Designing an antibody Fv against a bacterial pathogenicity locus protein

The target is a bacterial protein annotated as Pathogenicity locus, or possibly one domain of it. Every structure and effect described here is predicted, and none rests on measurement.

Target sequence: MFFMKALEKHKTFTQIPTIGPSLAQDLIDLGFIDIHQLKGKDPQKLYDQFCKLKKQKVDRCVLYAFRLVVYFASHKKKDPKKLKWWAFKD

Starting design: VH: EVQLQQSGPELEKPGASVKISCMASGYDFDIYPMNWVKQSNGKSLEWIGNIFSFHDNIRYNQKFKDKATLTVDKSSSTAYMQLKSLTSEDSAVYYCARDLGPNIEDNVMEYWGQGTSVTVSS VL: DIVMTQSPATLSVTPGDRVSLSCRASQSVRSFLHWYQQKSHESPRLLIKYASQSGIPSRFSGSGSGSDFTLSINSVEPEDVGVYYCQNGYSLVTTFGSGTKLEIK

Predicted complex (target, then binder):
């Protein structure tokens, strides 16, 4: 695979509206390379693991983005109103 | 169209405080973080921090944690930065800048205010 | 903090020249490197994002990844006079290079 592999890995995640390259890299840093691996995952556990990896509490909106990504991976038919991270606010 | 309109120039004495405003228009203020950047001597750029009005989350560059206070007024779509205990080292141009958004954690400053000059004299 | 080193500090050119501006990071910033242009008496303007996404106008292009990055202008125009900054967008504390001033001979 080519030098551009990191950017191509982002595309599986950035296809989701409001999910950008930085959030995509967060998922890669957690060990995910494909959106389908997130099916059935617990967004709170992903967030806790990411905060531990960063050794600090990360913005809670990252948890909302993880909820969106897990939703996207877990549903064949997607509600357009949910394709934004702020739709997953507590 | 997106616009960031900053308050006018400030001239202050050492030890005083100043509060700079950045009024945003043309987008949903709540879902884009607002950054603040200091430009010293017309060249050096330093990130001060950002504020995310969605839930008032604030991040500071550790260098500025005890110097700057970031706030927002959601009803007027306005971000504020207060600088306290002014010294000559605080003399600079200060910019507000909106993230590329609405992506989380992307520190790409797509839109910039016109800048606010702060001069601290003796 | 990740230190961003830009070179040269000043670049004097003739219109039509092809030029390259260097930005080096003290640690890898992967592809999270952004370029800004600041003309005299203006605010900075986003020029290139994510190292290589082409700017407007198209004569500006970016390349590199990791810790070594280049901004290229394939035919400099008089309106390109200004200071160019690179930005580390990877770490939680974002940092800027000291800038390269582009001027016309």
């Amino acid at each position: 695979m080519f030098f551009m592999k990191a950017l191509e890995k982002h595309k599986t995640f950035t296809q989701i509206p409001t999910i950008g390259p930085s959030l995509a890299q967060d998922l890669i840093d957690l060990g995910f390379i494909d959106i389908h691996q997130l099916k059935g995952k617990d967004p709170q556990k992903l967030y806790d693991q990411f905060c531990k990896l960063k050794k600090q509490k990360v913005d809670r909106c990252v948890l909302y983005a993880f909820r969106l990504v897990v939703y996207f991976a877990s549903h064949k038919k997607k509600d357009p109103k949910k394709l934004k991270w702020w739709a997953f606010k507590d | 169209e997106v616009q960031l309109q900053q308050s006018g120039p400030e001239l202050e004495k050492p030890g005083a405080s100043v509060k700079i405003s950045c009024m945003a228009s043309g987008y949903d203020f709540d879902i884009y973080p607002m950054n603040w950047v200091k430009q010293s001597n017309g060249k050096s750029l330093e990130w001060i921090g950002n504020i995310f009005s969605f839930h008032d989350n604030i991040r500071y560059n550790q260098k500025f944690k005890d110097k700057a206070t970031l706030t927002v007024d959601k009803s007027s779509s306005t971000a504020y930065m207060q600088l306290k205990s002014l010294t000559s080292e605080d003399s600079a141009v200060y910019y507000c800048a909106r993230d590329l958004g609405p992506n989380i954690e992307d520190n790409v400053m797509e839109y910039w205010g016109q800048g606010t000059s702060v001069t601290v004299s003796s | 903090d990740i230190v961003m080193t830009q070179s040269p500090a000043t670049l004097s050119v003739t219109p039509g020249d092809r030029v390259s501006l260097s930005c080096r990071a003290s640690q890898s910033v992967r592809s999270f490197l952004h370029w800004y242009q600041q003309k005299s008496h203006e605010s900075p303007r986003l020029l290139i994002k994510y190292a290589s996404q082409s700017g407007i106008p198209s004569r500006f292009s970016g390349s590199g990844s990791g810790s070594d990055f280049t901004l290229s202008i394939n035919s400099v125009e008089p309106e390109d006079v200004g200071v160019y900054y690179c930005q580390n967008g990877y770490s939680l504390v974002t940092t800027f290079g000291s800038g390269t001033k582009l001027e016309i001979k």

Residues are numbered sequentially along each chain. In the starting design, heavy F52 and F54 of CDR-H2 lie against target C61 and W85, with heavy F54 also reaching target Y64, W86 and K89. CDR-H3 runs from this largely nonpolar patch to target T18, G20 and S22. Light F32 and Y50 meet target P21, while light R30 forms a salt bridge with target D29. Each step edits the best design so far, called the reference.

Step 1. Heavy H55N replaces a histidine resting on target C61, and heavy N103R an asparagine against target G20. Predicted binding is far weaker, and no reliable pose emerges. The long, charged arginine may fit poorly against the target loop, but the two edits cannot be judged separately.

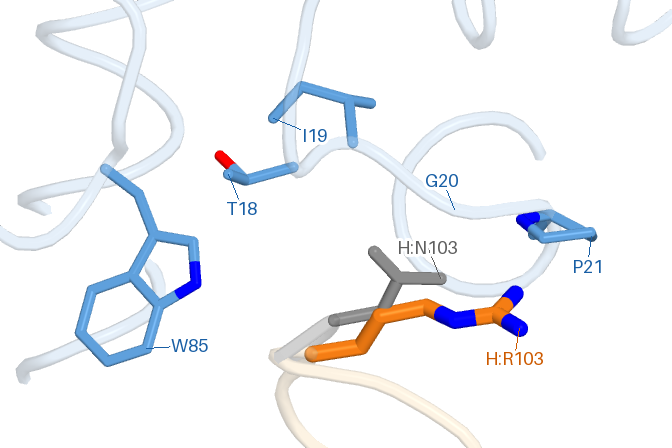
Heavy N103R, with the old side chain gray, the new one orange, and target T18, I19, G20, P21 and W85 blue. The close-ups each come from a single predicted structure, whose polar contacts are dashed; only those that persist from model to model count as bonds in the text.

Step 2. Heavy I31V shortens a side chain touching target W86, while heavy H55R replaces the histidine on target C61. The pair underperforms in silico. Neither new residue holds a lasting contact, and heavy F52 leaves target C61, so thinner packing is a plausible cause.

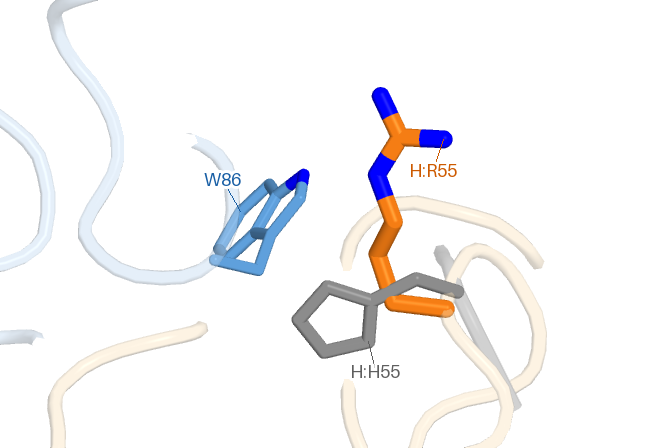
Heavy H55R and target W86, with the old binder laid onto the new pose.

Step 3. Heavy F52W enlarges the ring that lies against target C61 and W85. By the model, this design is much less likely to bind. It finds no convincing placement, perhaps because an indole is too bulky for the space the phenyl ring fills.

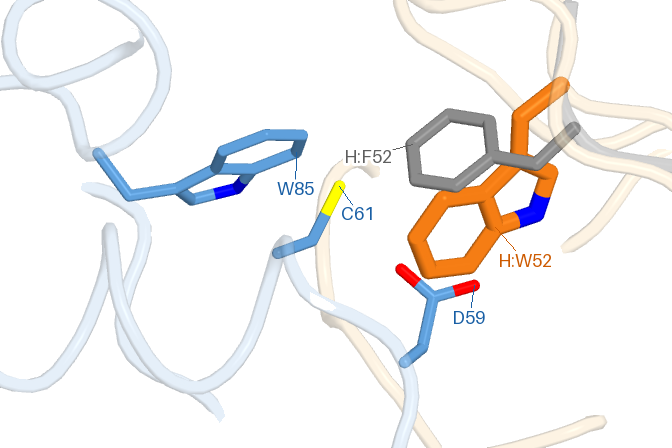
Heavy F52W beside target D59, C61 and W85.

Step 4. Light F32Y adds a hydroxyl to the CDR-L1 ring covering target P21, S22 and Q25. The result is a large predicted loss. The pose becomes uncertain, so contacts offer no explanation, though the hydroxyl may lack room against this helix.

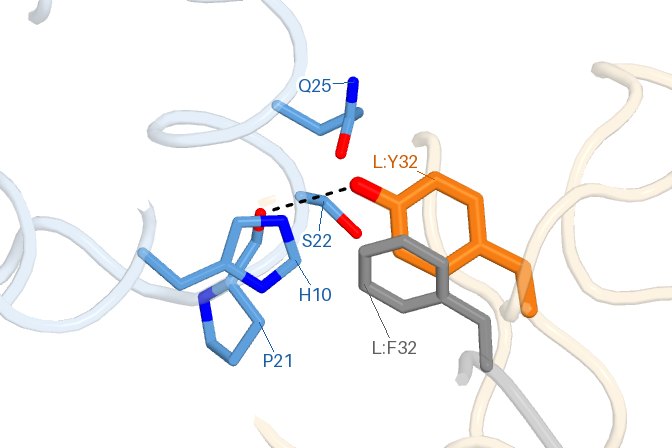
Light F32Y with target H10, P21, S22 and Q25.

Step 5. Heavy H55S puts a small polar residue in place of the histidine on target C61. The design is predicted to bind more tightly and becomes the reference. The serine hydrogen-bonds to target D59. A short hydroxyl donor seems well placed for that carboxylate, whereas the longer arginine of step 2 finds no partner despite its favorable charge.

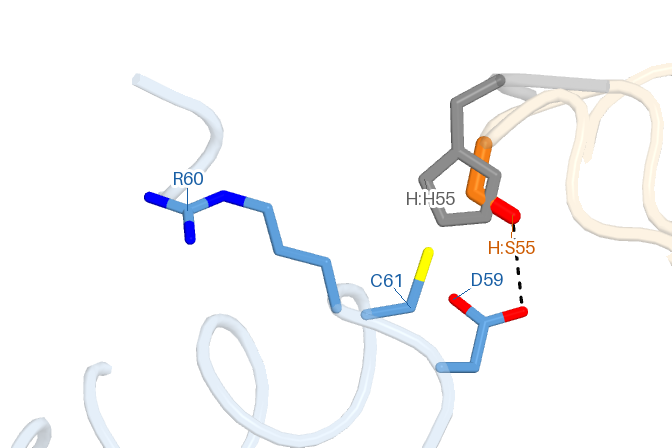
Heavy H55S near target D59, R60 and C61.

Step 6. Light Y50G removes the CDR-L2 ring that leans on target P21. Predicted binding is much weaker, and the complex has no dependable pose. Aromatic rings pack well against proline, and glycine probably leaves that surface uncovered while loosening the loop.

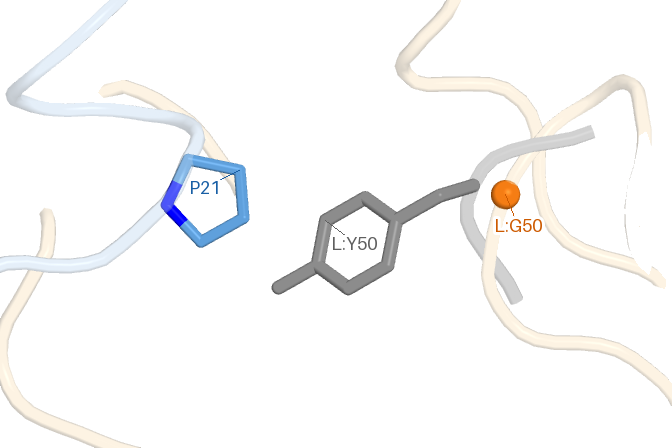
Light Y50G and target P21, with the variant laid onto the earlier design's pose.

Step 7. Heavy N103Y exchanges the CDR-H3 asparagine on target G20 for an aromatic residue. It outperforms the reference in silico and is carried forward. The tyrosine spreads across target T18, I19, G20 and P21, and its flat ring likely suits the backbone left accessible by glycine. Nearby, heavy D106 trades a hydrogen bond to target S22 for packing.

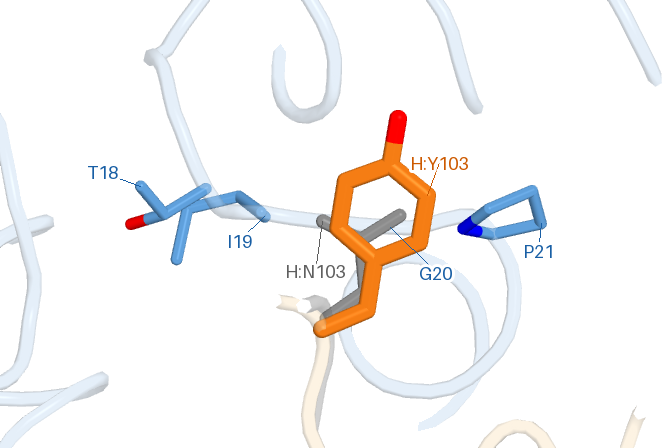
Heavy N103Y alongside target T18, I19, G20 and P21.

Step 8. Heavy F54T replaces the ring touching target C61, Y64, W85, W86 and K89, and heavy I104L reshapes a side chain on target C61, V62 and W85. Together they bring a predicted loss. The pose shifts, and although leucine keeps the same partners, threonine retains only target W86. The missing ring is the likelier cause, but neither edit is tested alone.

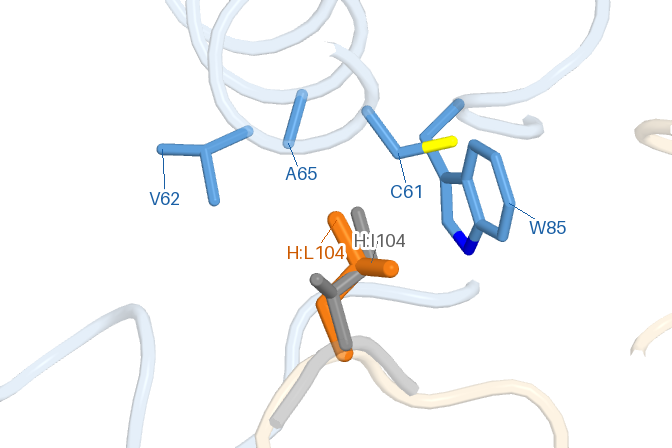
Heavy I104L among target C61, V62, A65 and W85.

Step 9. Light V29I lengthens a CDR-L1 residue that has no consistent contact with the target. Predicted binding is essentially unchanged, and the reference keeps valine. Isoleucine also stays clear of the target, which presumably explains the indifference.

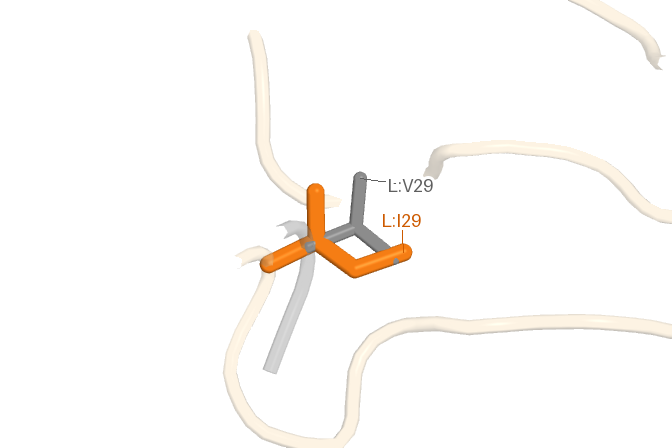
Light V29I, with no target residue close enough to be drawn.

Step 10. Heavy F54D puts a carboxylate where the ring meets target C61, Y64, W85, W86 and K89. The design is predicted to bind far more weakly. Aspartate holds none of these contacts, and heavy S55 and N57 both lose their hydrogen bonds to target D59. Burying a charge among aromatic residues is costly, and the ring may also position the rest of CDR-H2.

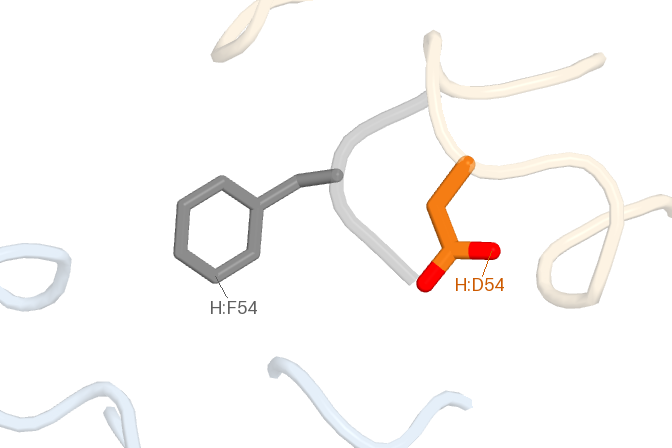
Heavy F54D, with the old binder laid onto the new pose and no target residue near enough to draw.

Step 11. Heavy E105Y replaces a glutamate that makes a backbone hydrogen bond with target S22, and light Q53E alters a residue grazing target L7. The pair yields a predicted gain, and both edits enter the reference. Heavy Y105 rests on target S22 and hydrogen-bonds to target D26, while light E53 stays marginal. In the starting design heavy E105 lies close to that aspartate, so swapping a like charge for a donor plausibly helps, although neither edit is isolated.

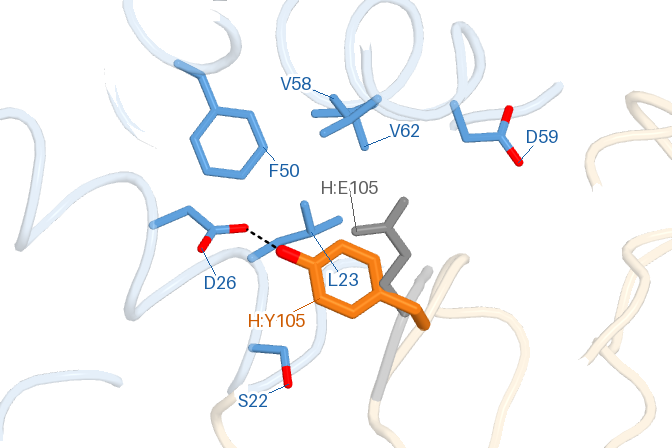
Heavy E105Y with nearby target residues, including S22, D26, D59 and V62.

Step 12. Light Y50T shrinks a tyrosine that now touches target L7 as well as P21. The variant underperforms by a wide margin in silico. Threonine keeps neither contact, apparently being too short to reach, and light L92 parts from target K54.

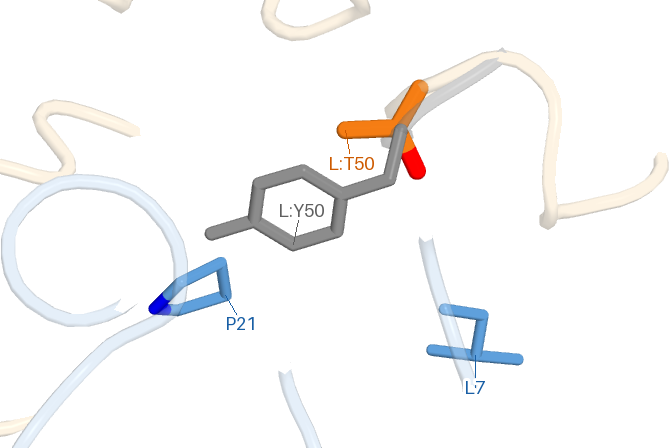
Light Y50T with target L7 and P21.

Step 13. Light Y50H sets a smaller, more polar ring in place of the tyrosine on target L7 and P21. By the model, binding is less likely. Histidine keeps target P21 but misses L7, and this partial coverage may explain a milder loss than with threonine.

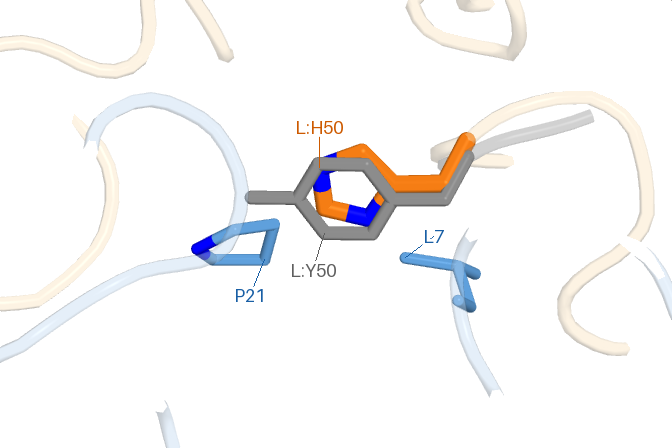
Light Y50H beside target L7 and P21.

Step 14. Light Y50M replaces the same ring on target L7 and P21 with a flexible, nonpolar chain. Predicted binding is weaker. Methionine holds only target P21, and light Y90 loses a hydrogen bond to target D29. Hydrophobic character alone seems insufficient here.

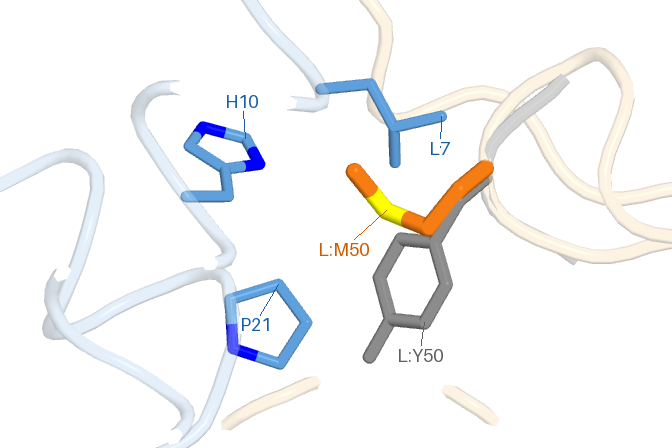
Light Y50M near target L7, H10 and P21.

Step 15. Heavy Y103Q removes the ring spanning target T18 to P21, and light Y50L the ring on target L7 and P21. A large predicted loss follows. Leucine keeps both partners, but glutamine gives up target P21, and heavy Y105 loses target S22 and D26. Aromatic faces around the proline may brace this region, though each edit's share is unknown.

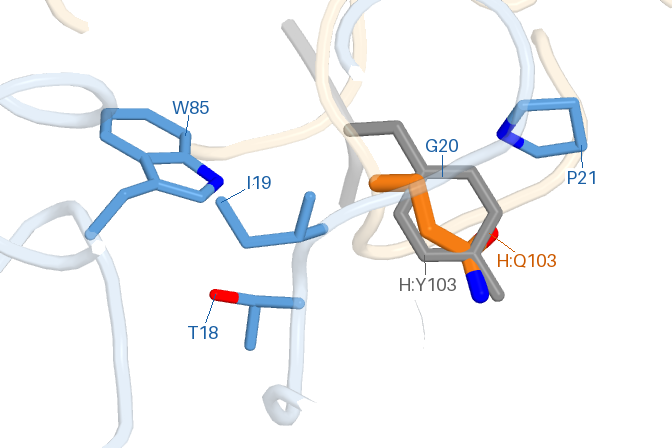
Heavy Y103Q with target T18, I19, G20, P21 and W85.

Step 16. Light S31G removes a side chain brushing target A6, and light F32L replaces the ring on target P21, S22 and Q25. The design performs about equally in silico, so the reference stands. Leucine keeps the ring's partners, while heavy Y105 moves its hydrogen bond from target D26 to D59. Read with step 4, this suggests that nonpolar fit matters more than aromaticity at light position 32, at least beside glycine.

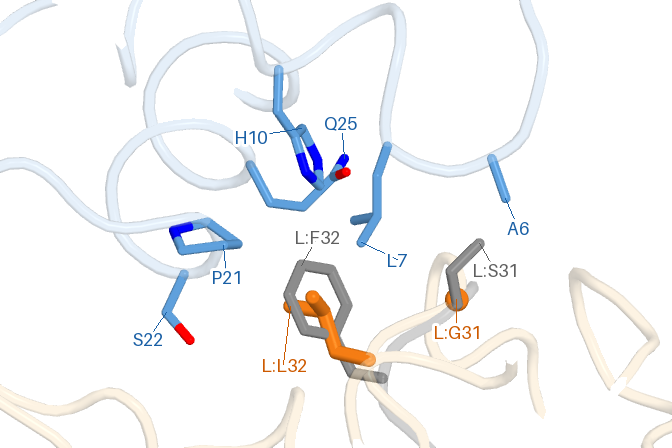
Light F32L and S31G with target A6, L7, H10, P21, S22 and Q25.

Step 17. Heavy F54Q substitutes a neutral amide for the ring against target C61, Y64, W85, W86 and K89. The model makes this design far less likely to bind. Glutamine touches only target W86, and heavy S55 loses its bond to target D59. Since neutral and charged replacements alike shed contacts, the broad nonpolar ring is probably what this patch needs.

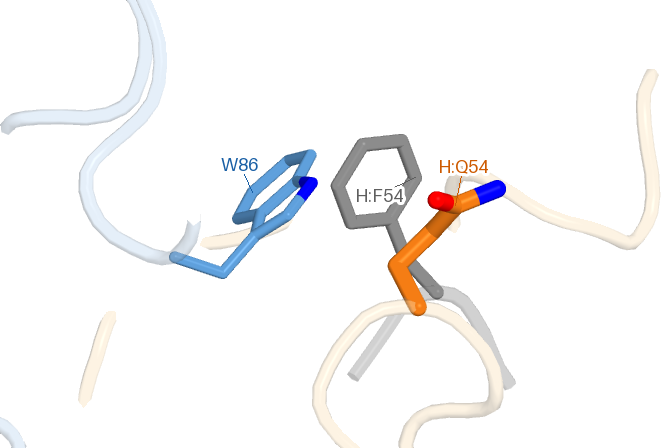
Heavy F54Q and target W86, with the old binder laid onto the new pose.

The best design overall is the reference from step 11, carrying heavy H55S, N103Y and E105Y and light Q53E. It is predicted to bind much more tightly than the starting design, with a confidently modelled interface.

Final design: VH: EVQLQQSGPELEKPGASVKISCMASGYDFDIYPMNWVKQSNGKSLEWIGNIFSFSDNIRYNQKFKDKATLTVDKSSSTAYMQLKSLTSEDSAVYYCARDLGPYIYDNVMEYWGQGTSVTVSS VL: DIVMTQSPATLSVTPGDRVSLSCRASQSVRSFLHWYQQKSHESPRLLIKYASESGIPSRFSGSGSGSDFTLSINSVEPEDVGVYYCQNGYSLVTTFGSGTKLEIK

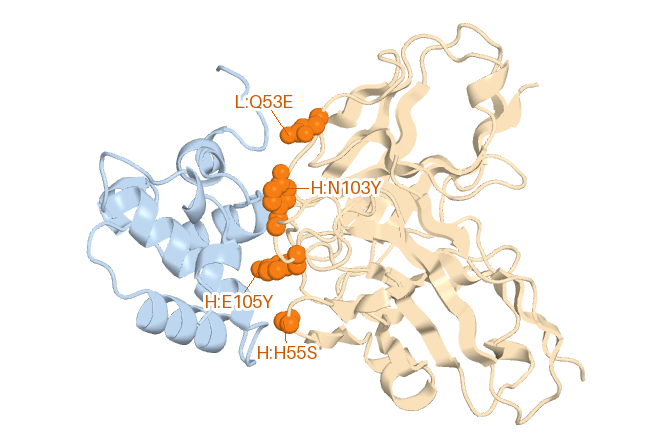
The whole final complex, with the target pale blue, the binder pale orange, and side chains that differ from the start as orange spheres.

The predictions favor a binder that covers two surfaces of this target. The patch around target C61, W85 and W86 takes phenylalanines at heavy positions 52 and 54, supported by nonpolar heavy I31, P102 and I104. The stretch around target P21 takes tyrosines at heavy 103 and light 50, with a nonpolar side chain at light 32. The target's acidic residues suit donors: heavy S55 for D59, heavy Y105 for D26, and light R30 and Y90 for D29. The predictions argue against polar replacements at heavy 54, smaller residues at light 50, tryptophan at heavy 52, tyrosine at light 32 and, more tentatively, a negative charge near target D26.